Mutating a helical minibinder against a DUF2116 family Zn-ribbon protein

The target, a DUF2116 family Zn-ribbon domain-containing protein from Bacteroidota, has this sequence: MVNIKKMDRKRCIECTEPIYGRSDKKFCNDSCRNAYNNKLNSTNYNILRDINNHLRRNRRILQELLGEEKMTKVKRHKLMKFGYSFQYHTHNLTTAKGHDYTFCYEYGFLEIEEDLFLIVKSKDKKEQPKEKNIAIEKNGEQEPH

The starting design is a 74-residue minibinder: MKFKLSKKQRKEVKAEAFLKAGLMDYKSLEDFDNKLNELLIEAIAKIAGVPVEEVRKDPGVILELYEDELANAQ

Predicted starting complex, target first:
């Protein structure tokens, strides 16, 4: 009969064999720890990878449509034609004027009229889109420079 | 220490981290993902008022930031 300490030993989280060594040990060795972390991370990795792929694609579409302009107006059908997915965004920003922008990373848009979108790029988290020279109300048609 | 972010805190974390991530330079997708992960951890720690090491111990908190996107995933 082995001693009681053998019966009370912690078991490896990965392989379930008894652990020997320091009391804070959770895995038999680096191989078991790596295998456990890989299994845990692989499911989350696939889900997050797919979401991040959509977000990066949306960001690139907004970047391409904006080009080097400060802002530009595009119709919804052009966003759809480029493959923009309205189900994916990183965050929203409501400006002091009450306009609700939708952002994908540093690029964002505001629906200024039905099916008409103003695309912008932000320079800083604290910086709201520059709206001083843009008519966004009912007559918010403005060409980017 | 276990913690959860409020809905308001999650919005604040996302606004800070994703904007910063979009403005940084990177040399590969792996580099981008690593830098984004660090920005998320730092923003969570700042906004939740906890040490960075407590955030690293709980990787599920990052997954919570993608809650709406997870509901949309196929």
């Amino acid at each position: 009969m082995v001693n009681i300490k053998k019966m009370d030993r912690k078991r490896c989280i990965e392989c379930t064999e008894p652990i020997y060594g320091r009391s804070d040990k959770k895995f038999c060795n680096d191989s078991c720890r790596n295998a456990y972390n890989n299994k845990l991370n692989s499911t989350n990795y696939n889900i997050l990878r797919d979401i991040n792929n959509h977000l990066r694609r949306n960001r690139r579409i907004l970047q391409e449509l904006l080009g080097e302009e400060k802002m530009t107006k595009v119709k919804r059908h052009k966003l759809m034609k480029f493959g923009y997915s309205f189900q994916y965004h990183t965050h929203n920003l409501t400006t002091a004027k009450g306009h609700d922008y939708t952002f994908c990373y540093e690029y964002g848009f505001l629906e200024i009229e039905e099916d008409l979108f103003l695309i912008v790029k932000s320079k800083d988290k604290k910086e709201q889109p520059k709206e001083k020279n843009i008519a966004i109300e009912k007559n918010g048609e403005q060409e980017p420079h | 220490m276990k913690f959860k972010l409020s809905k308001k805190q999650r919005k604040e974390v996302k606004a800070e981290a994703f904007l910063k991530a979009g403005l940084m330079d990177y040399k590969s997708l792996e580099d981008f993902d690593n830098k984004l992960n660090e920005l998320l951890i730092e923003a969570i720690a700042k906004i939740a008022g906890v040490p960075v090491e407590e955030v690293r111990k709980d990787p599920g908190v990052i997954l919570e930031l993608y809650e709406d996107e997870l509901a949309n995933a196929q």

The site has a helical part, running from target I47 to R59, and a set of loops around target T90, Y105 and D124. The binder's first helix lies along the loops, with F18 against target T90 and Y105, and L19 and L23 near target E106. Its second helix contributes a salt bridge from D33 to target R56, and its fourth lays L63, Y66 and L70 across target I47, L48 and I51. All structures and binding outcomes here are computed predictions, and none has been measured. Each step mutates the parent sequence, meaning the best design so far.

We begin with L19W, which gives a poorer predicted binder than the starting design. The leucine rests against target E106, D124 and K125. Tryptophan keeps these, reaches target K123 and hydrogen bonds to the backbone of S122, while binder K14 gains a bond to the target's T90 backbone. The added contacts don't explain the decline, and leucine stays.

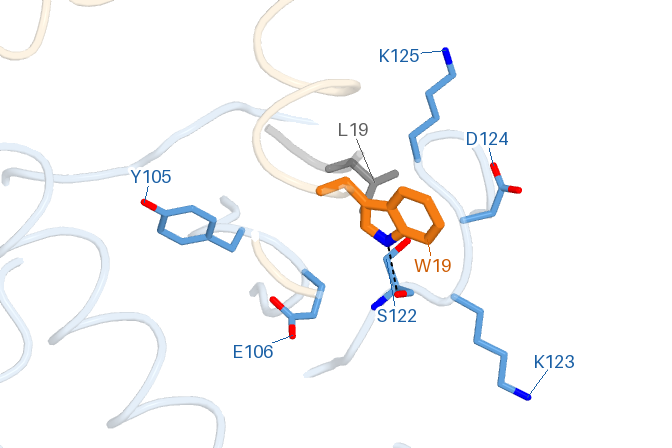
L19W, with the old side chain in gray, the new one in orange, and target Y105, E106 and S122 to K125 in blue. These views use one predicted model apiece and draw its polar contacts as dashes; the text counts only contacts that most of the models share.

Y66F, in the fourth helix, makes a much poorer predicted binder. The tyrosine lies against target L48, I51 and N52 and hydrogen bonds to N52. Phenylalanine keeps the hydrophobic partners but loses N52 altogether, and new packing by binder K14, F18 and I62 does not compensate. Since only the hydroxyl has been removed, its hydrogen bond is probably an important anchor.

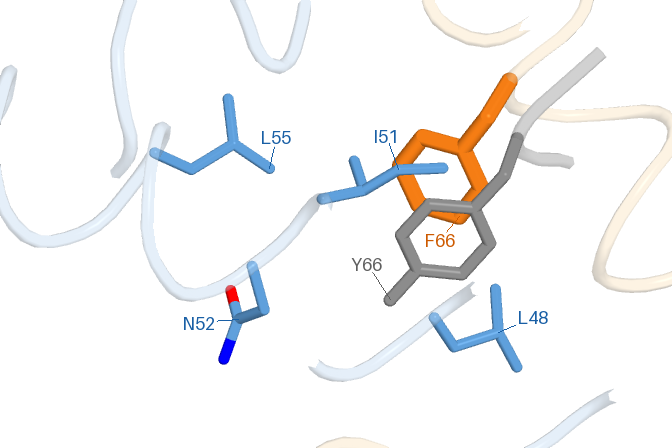
Y66F beside target L48, I51, N52 and L55.

With F18V, the design is a far poorer predicted binder. The phenylalanine spans target T90 and Y105, whereas the valine variant cannot be placed on the target with any confidence. A short, branched side chain presumably cannot fill the space between those loops.

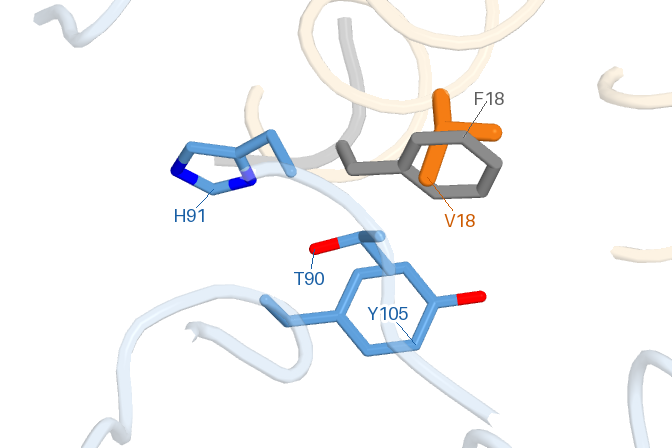
F18V with target T90, H91 and Y105.

L19F yields a poorer predicted binder than the parent sequence. The ring retains leucine's contacts with target E106, D124 and K125 and adds S122 and K123. As with tryptophan, touching more of this loop brings no benefit, perhaps because an aromatic ring fits it less comfortably.

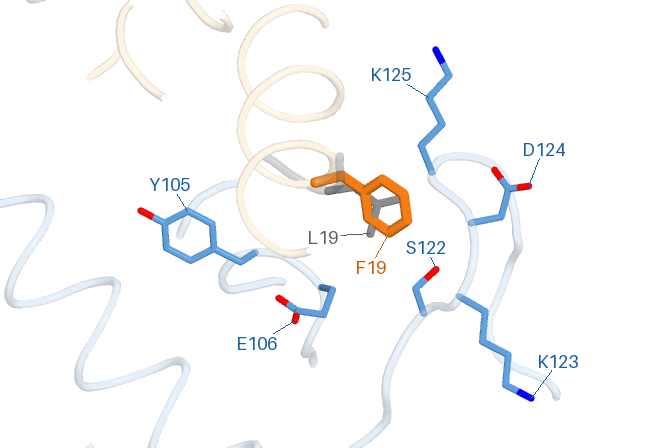
L19F against target E106 and S122 to K125.

Putting a charge at the same position, L19R, produces a much poorer predicted binder. Arginine hydrogen bonds to the backbone of target D124 but gives up leucine's packing on E106, D124 and K125. The target's acidic residues might seem inviting, but its K123 and K125 are close by, and no salt bridge forms.

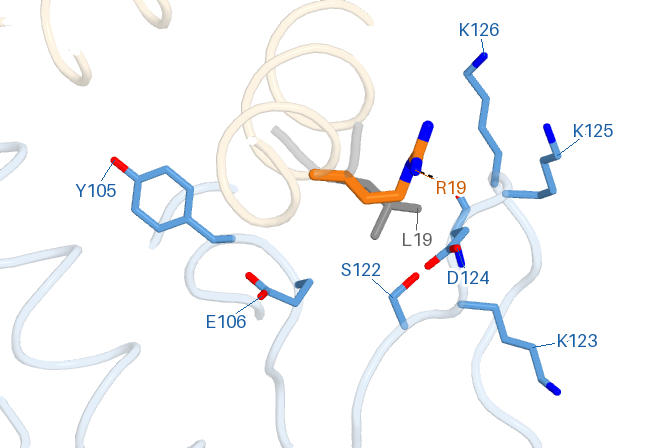
L19R near target E106 and S122 to K126.

The L19Y variant is also a much poorer predicted binder. Tyrosine lies along target S122, K123 and D124, bonding to the backbone of K123 and D124, but leaves E106 and K125. Binder L23 loses target E106 too, although binder D33 and I62 gain contacts elsewhere. Arginine and tyrosine both abandon E106 and fare worse than the replacements that keep it, which suggests that this packing matters.

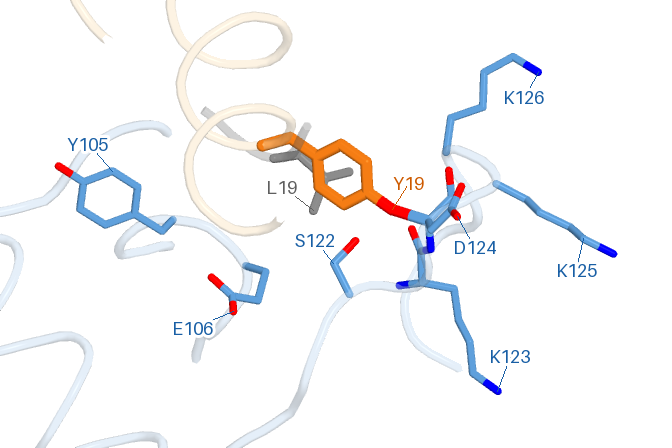
L19Y alongside target E106 and S122 to K126.

E16S is neither a better nor a poorer predicted binder, so the parent sequence stands. The glutamate, on the first helix, only grazes target K125, and the serine only grazes target E127. There seems to be little at the interface for this swap to disturb.

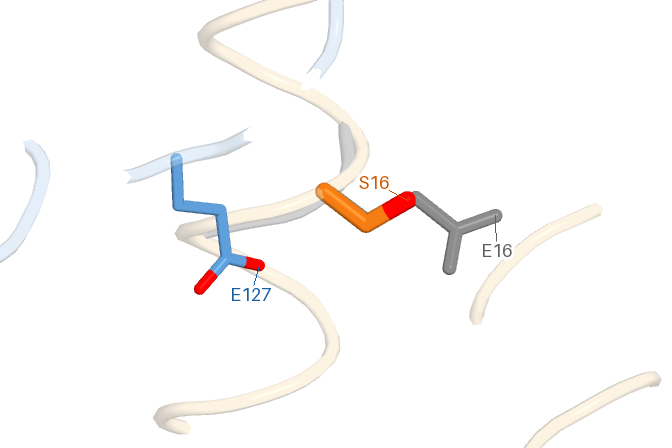
E16S and target E127, with the old binder laid onto the new pose.

In the second helix, L36I results in a poorer predicted binder. Both side chains just brush target Y105, yet the binder shifts on the target. Isoleucine's different shape may alter packing within the binder, but the direct contact offers no explanation.

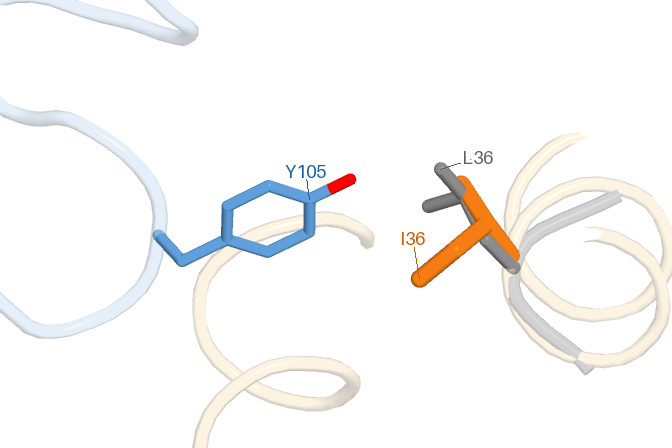
L36I and target Y105, with the old binder superposed on the new pose.

E16R leaves the design about as good a predicted binder as before, and is not kept. Glutamate's glancing contact with target K125 goes, and arginine finds no lasting partner. That even a charge reversal changes so little fits a position at the edge of the interface.

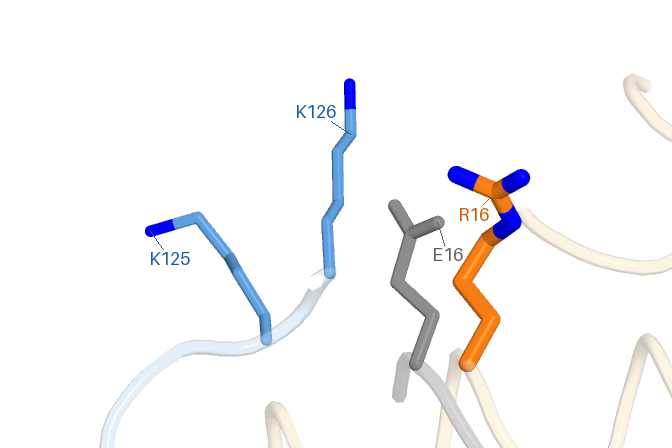
E16R with target K125 and K126.

A21L gives a far poorer predicted binder. This first-helix alanine sits directly against target Y105, and with leucine there is no reliable placement of the binder. The likely reason is that the helix approaches the ring closely enough to leave room for little more than a methyl group.

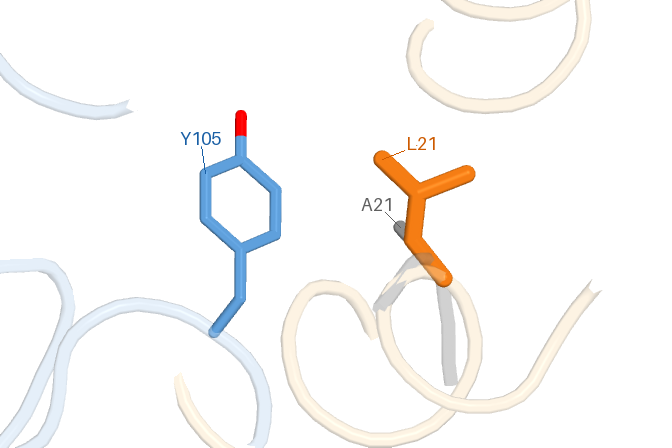
A21L and target Y105, with the variant laid onto the earlier design's pose.

One residue along, G22Y makes a much poorer predicted binder. The glycine backbone hydrogen bonds to target R59, whereas tyrosine loses that bond and leans on target E106. The binder shifts, its L19 and L23 come off E106, and its Y66 loses the bond to target N52. Fresh contacts with target I47, L48 and L55 do not offset what looks like crowding by the ring.

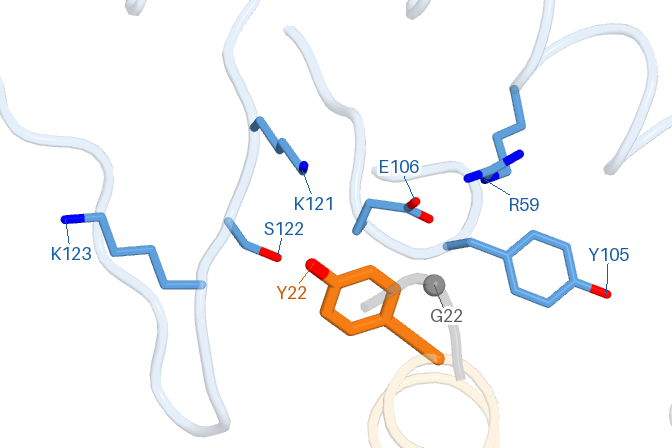
G22Y among target R59, Y105, E106 and K121 to K123.

The F18H variant is a poorer predicted binder. Histidine meets target T90 and Y105 as phenylalanine does, and binder K14 and L63 gain some packing, but the bond from binder Y66 to target N52 disappears. The setback is milder than with valine, suggesting that a ring does part of the job and a larger, nonpolar ring does it better.

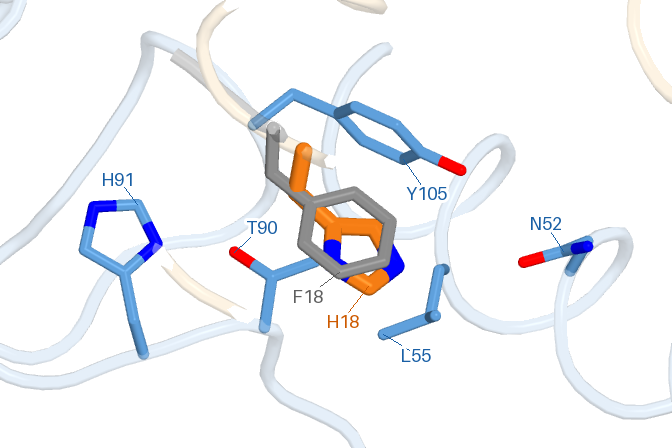
F18H with target N52, L55, T90, H91 and Y105.

L70I, in the fourth helix, gives a better predicted binder and enters the parent sequence. Leucine presses on target I47 and I51, while isoleucine touches them only lightly. The position remains hydrophobic, which suits those partners, but the lighter contact does not account for the gain.

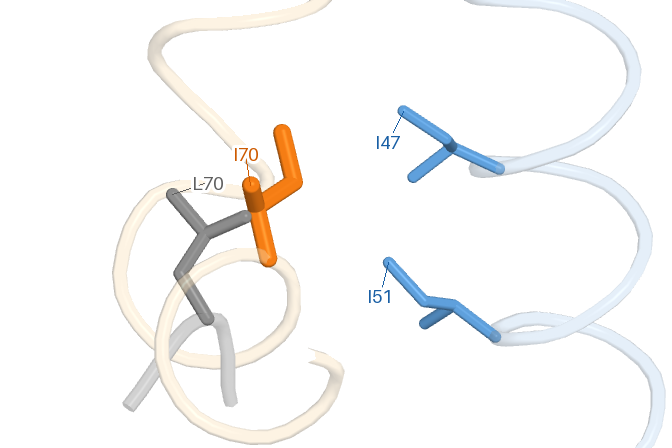
L70I opposite target I47 and I51.

Repeated on the parent sequence that now carries I70, G22Y is again a much poorer predicted binder. The backbone bond to target R59 is exchanged for packing on E106 and a bond to the K123 backbone. Binder L19 and L23 again lose target E106, and L19 also trades target D124 for H91. Seeing this in both backgrounds strengthens the inference that tyrosine displaces its neighbors.

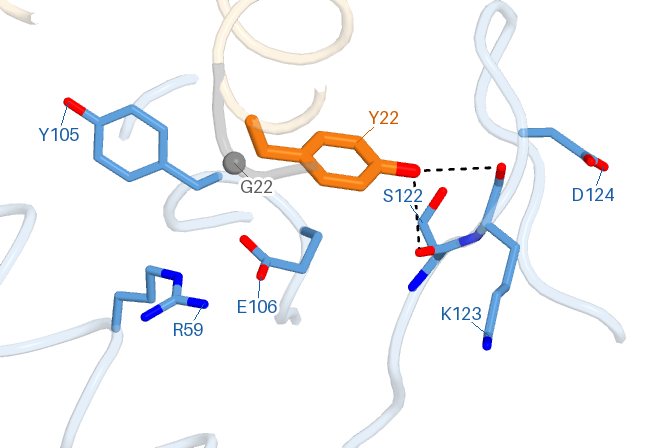
G22Y with target R59, Y105, E106 and S122 to D124.

Shortening the new isoleucine, I70V, produces a poorer predicted binder, so I70 is retained. Valine settles against target I51 but loses the light touch on I47. It shares isoleucine's branching near the backbone, so that feature alone seems insufficient, and the extra carbon may matter as well.

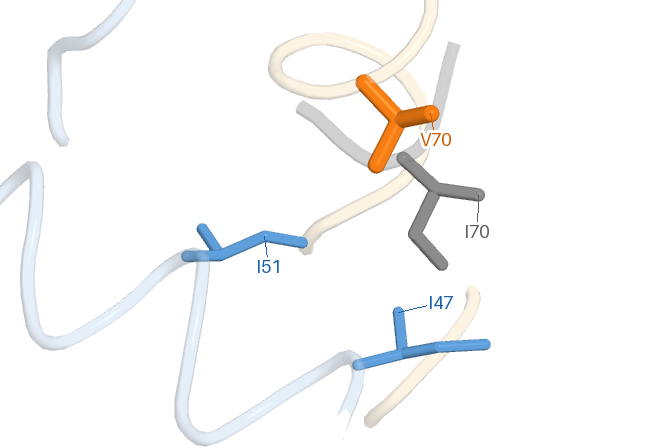
I70V beside target I47 and I51.

With K14M, on the first helix, the design is a better predicted binder, and the mutation is carried forward. In the parent sequence the lysine hydrogen bonds to the backbone of target T90, whereas methionine merely skims T90 and H91. Elsewhere, binder F18, I62 and L63 pick up target L55, L48 and I47 respectively, while binder L19 leaves target D124 and binder E69 leaves target I51 and Y88. The extra hydrophobic packing may help, though the same contacts appear in the first G22Y variant, so they cannot be the whole explanation.

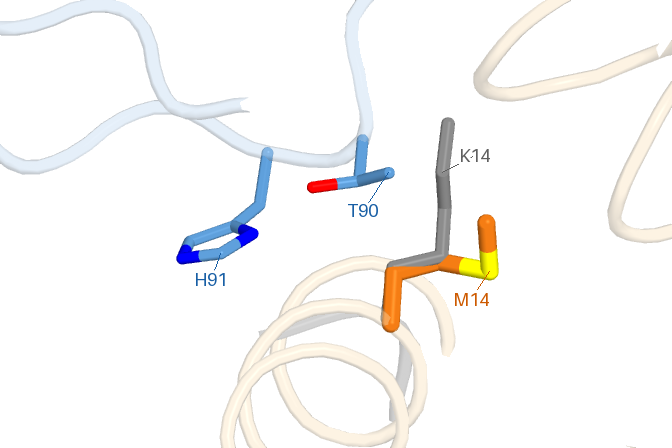
K14M next to target T90 and H91.

E16I is a poorer predicted binder and is dropped. Neither glutamate nor isoleucine holds a stable contact with the target here, but binder I62 and L63 lose their recent packing on target L48 and I47. Since serine and arginine were tolerated earlier, the cost may be an indirect one of putting a hydrophobic residue at a position that suits polar ones.

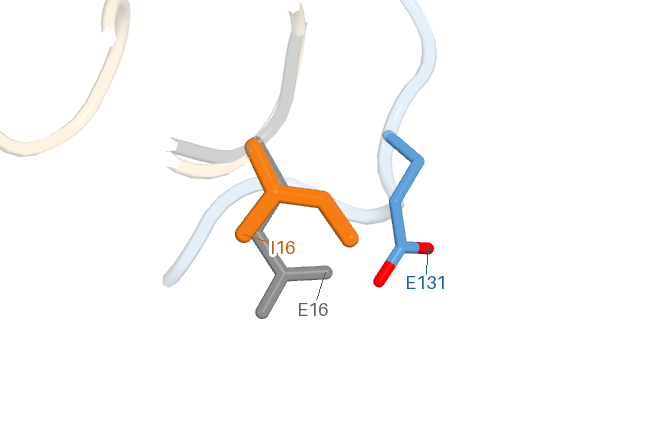
E16I and target E131, with the old binder overlaid on the new pose.

A poorer predicted binder also comes from L23E, in the first helix. The leucine lies against target E106 and D124, and glutamate replaces that packing with a negative charge close to E106. Repulsion and lost packing probably outweigh the gains, which include a salt bridge from binder E16 to target K125.

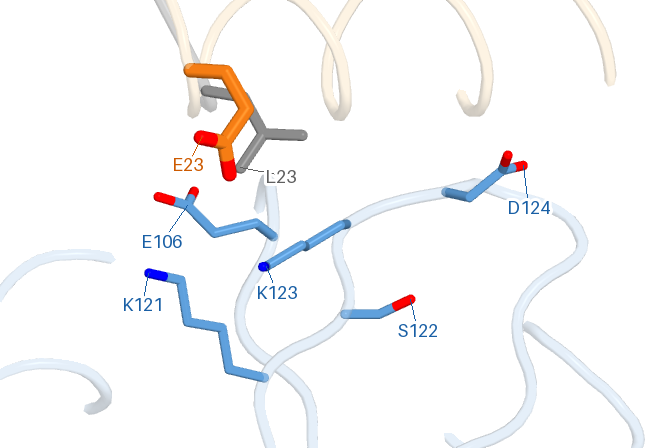
L23E facing target E106 and K121 to D124.

L36T makes a better predicted binder and joins the parent sequence. Leucine has faint contacts with target N52 and Y105, and threonine keeps only the one with Y105. Binder D33 now reaches target N52 and binder L19 regains target D124, although binder K20 comes near the like charge of target K125. Isoleucine has similar branching and did poorly here, so threonine's smaller size or polarity may be what lets the second helix settle.

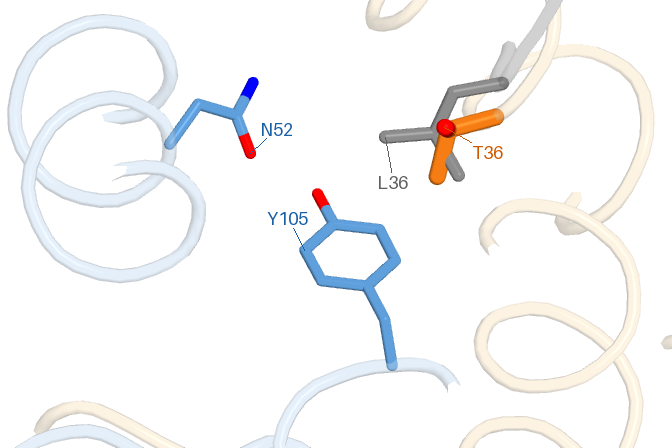
L36T with target N52 and Y105.

The best design overall combines K14M, L36T and L70I, and is a far better predicted binder than the start, with a confidently modelled interface. Its sequence is: MKFKLSKKQRKEVMAEAFLKAGLMDYKSLEDFDNKTNELLIEAIAKIAGVPVEEVRKDPGVILELYEDEIANAQ

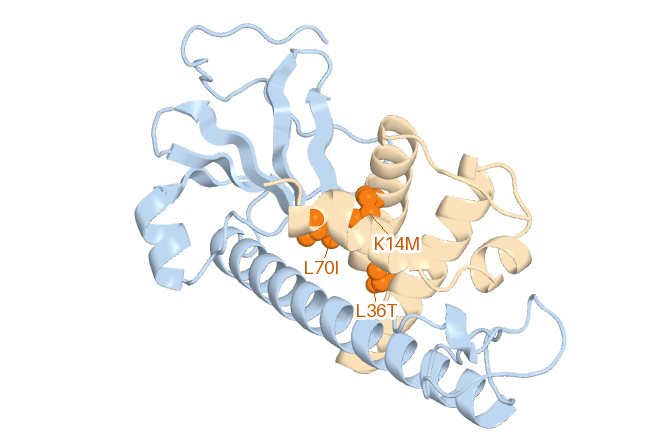
The whole final complex, with the target in pale blue, the binder in pale orange, and the side chains changed by K14M, L36T and L70I as orange spheres.

On the target's helical surface, the predictions favor hydrophobic packing with well-placed polar anchors. Binder Y66 covers target L48 and I51 and needs its hydroxyl for N52. Around it, binder I62, L63 and I70 cover the strip from target I47 to L55, with I70 resting on I51 and L55 in the final model. Binder D33 keeps its salt bridge to target R56, though no step tests it.

Against the loops, the predictions favor a close fit: phenylalanine at binder position 18 for target T90 and Y105, alanine at 21, glycine at 22 with its backbone bond to target R59, and leucines at 19 and 23 against target E106. They disfavor bulk at 21 or 22, aromatics or arginine at 19, and an acid at 23. All the gains come outside these positions, from methionine at 14, threonine rather than leucine or isoleucine at 36, and isoleucine rather than leucine or valine at 70, while position 16 is best left polar. Extra contacts or backbone hydrogen bonds along the target's S122 to K125 loop are not in themselves a sign of better predicted binding.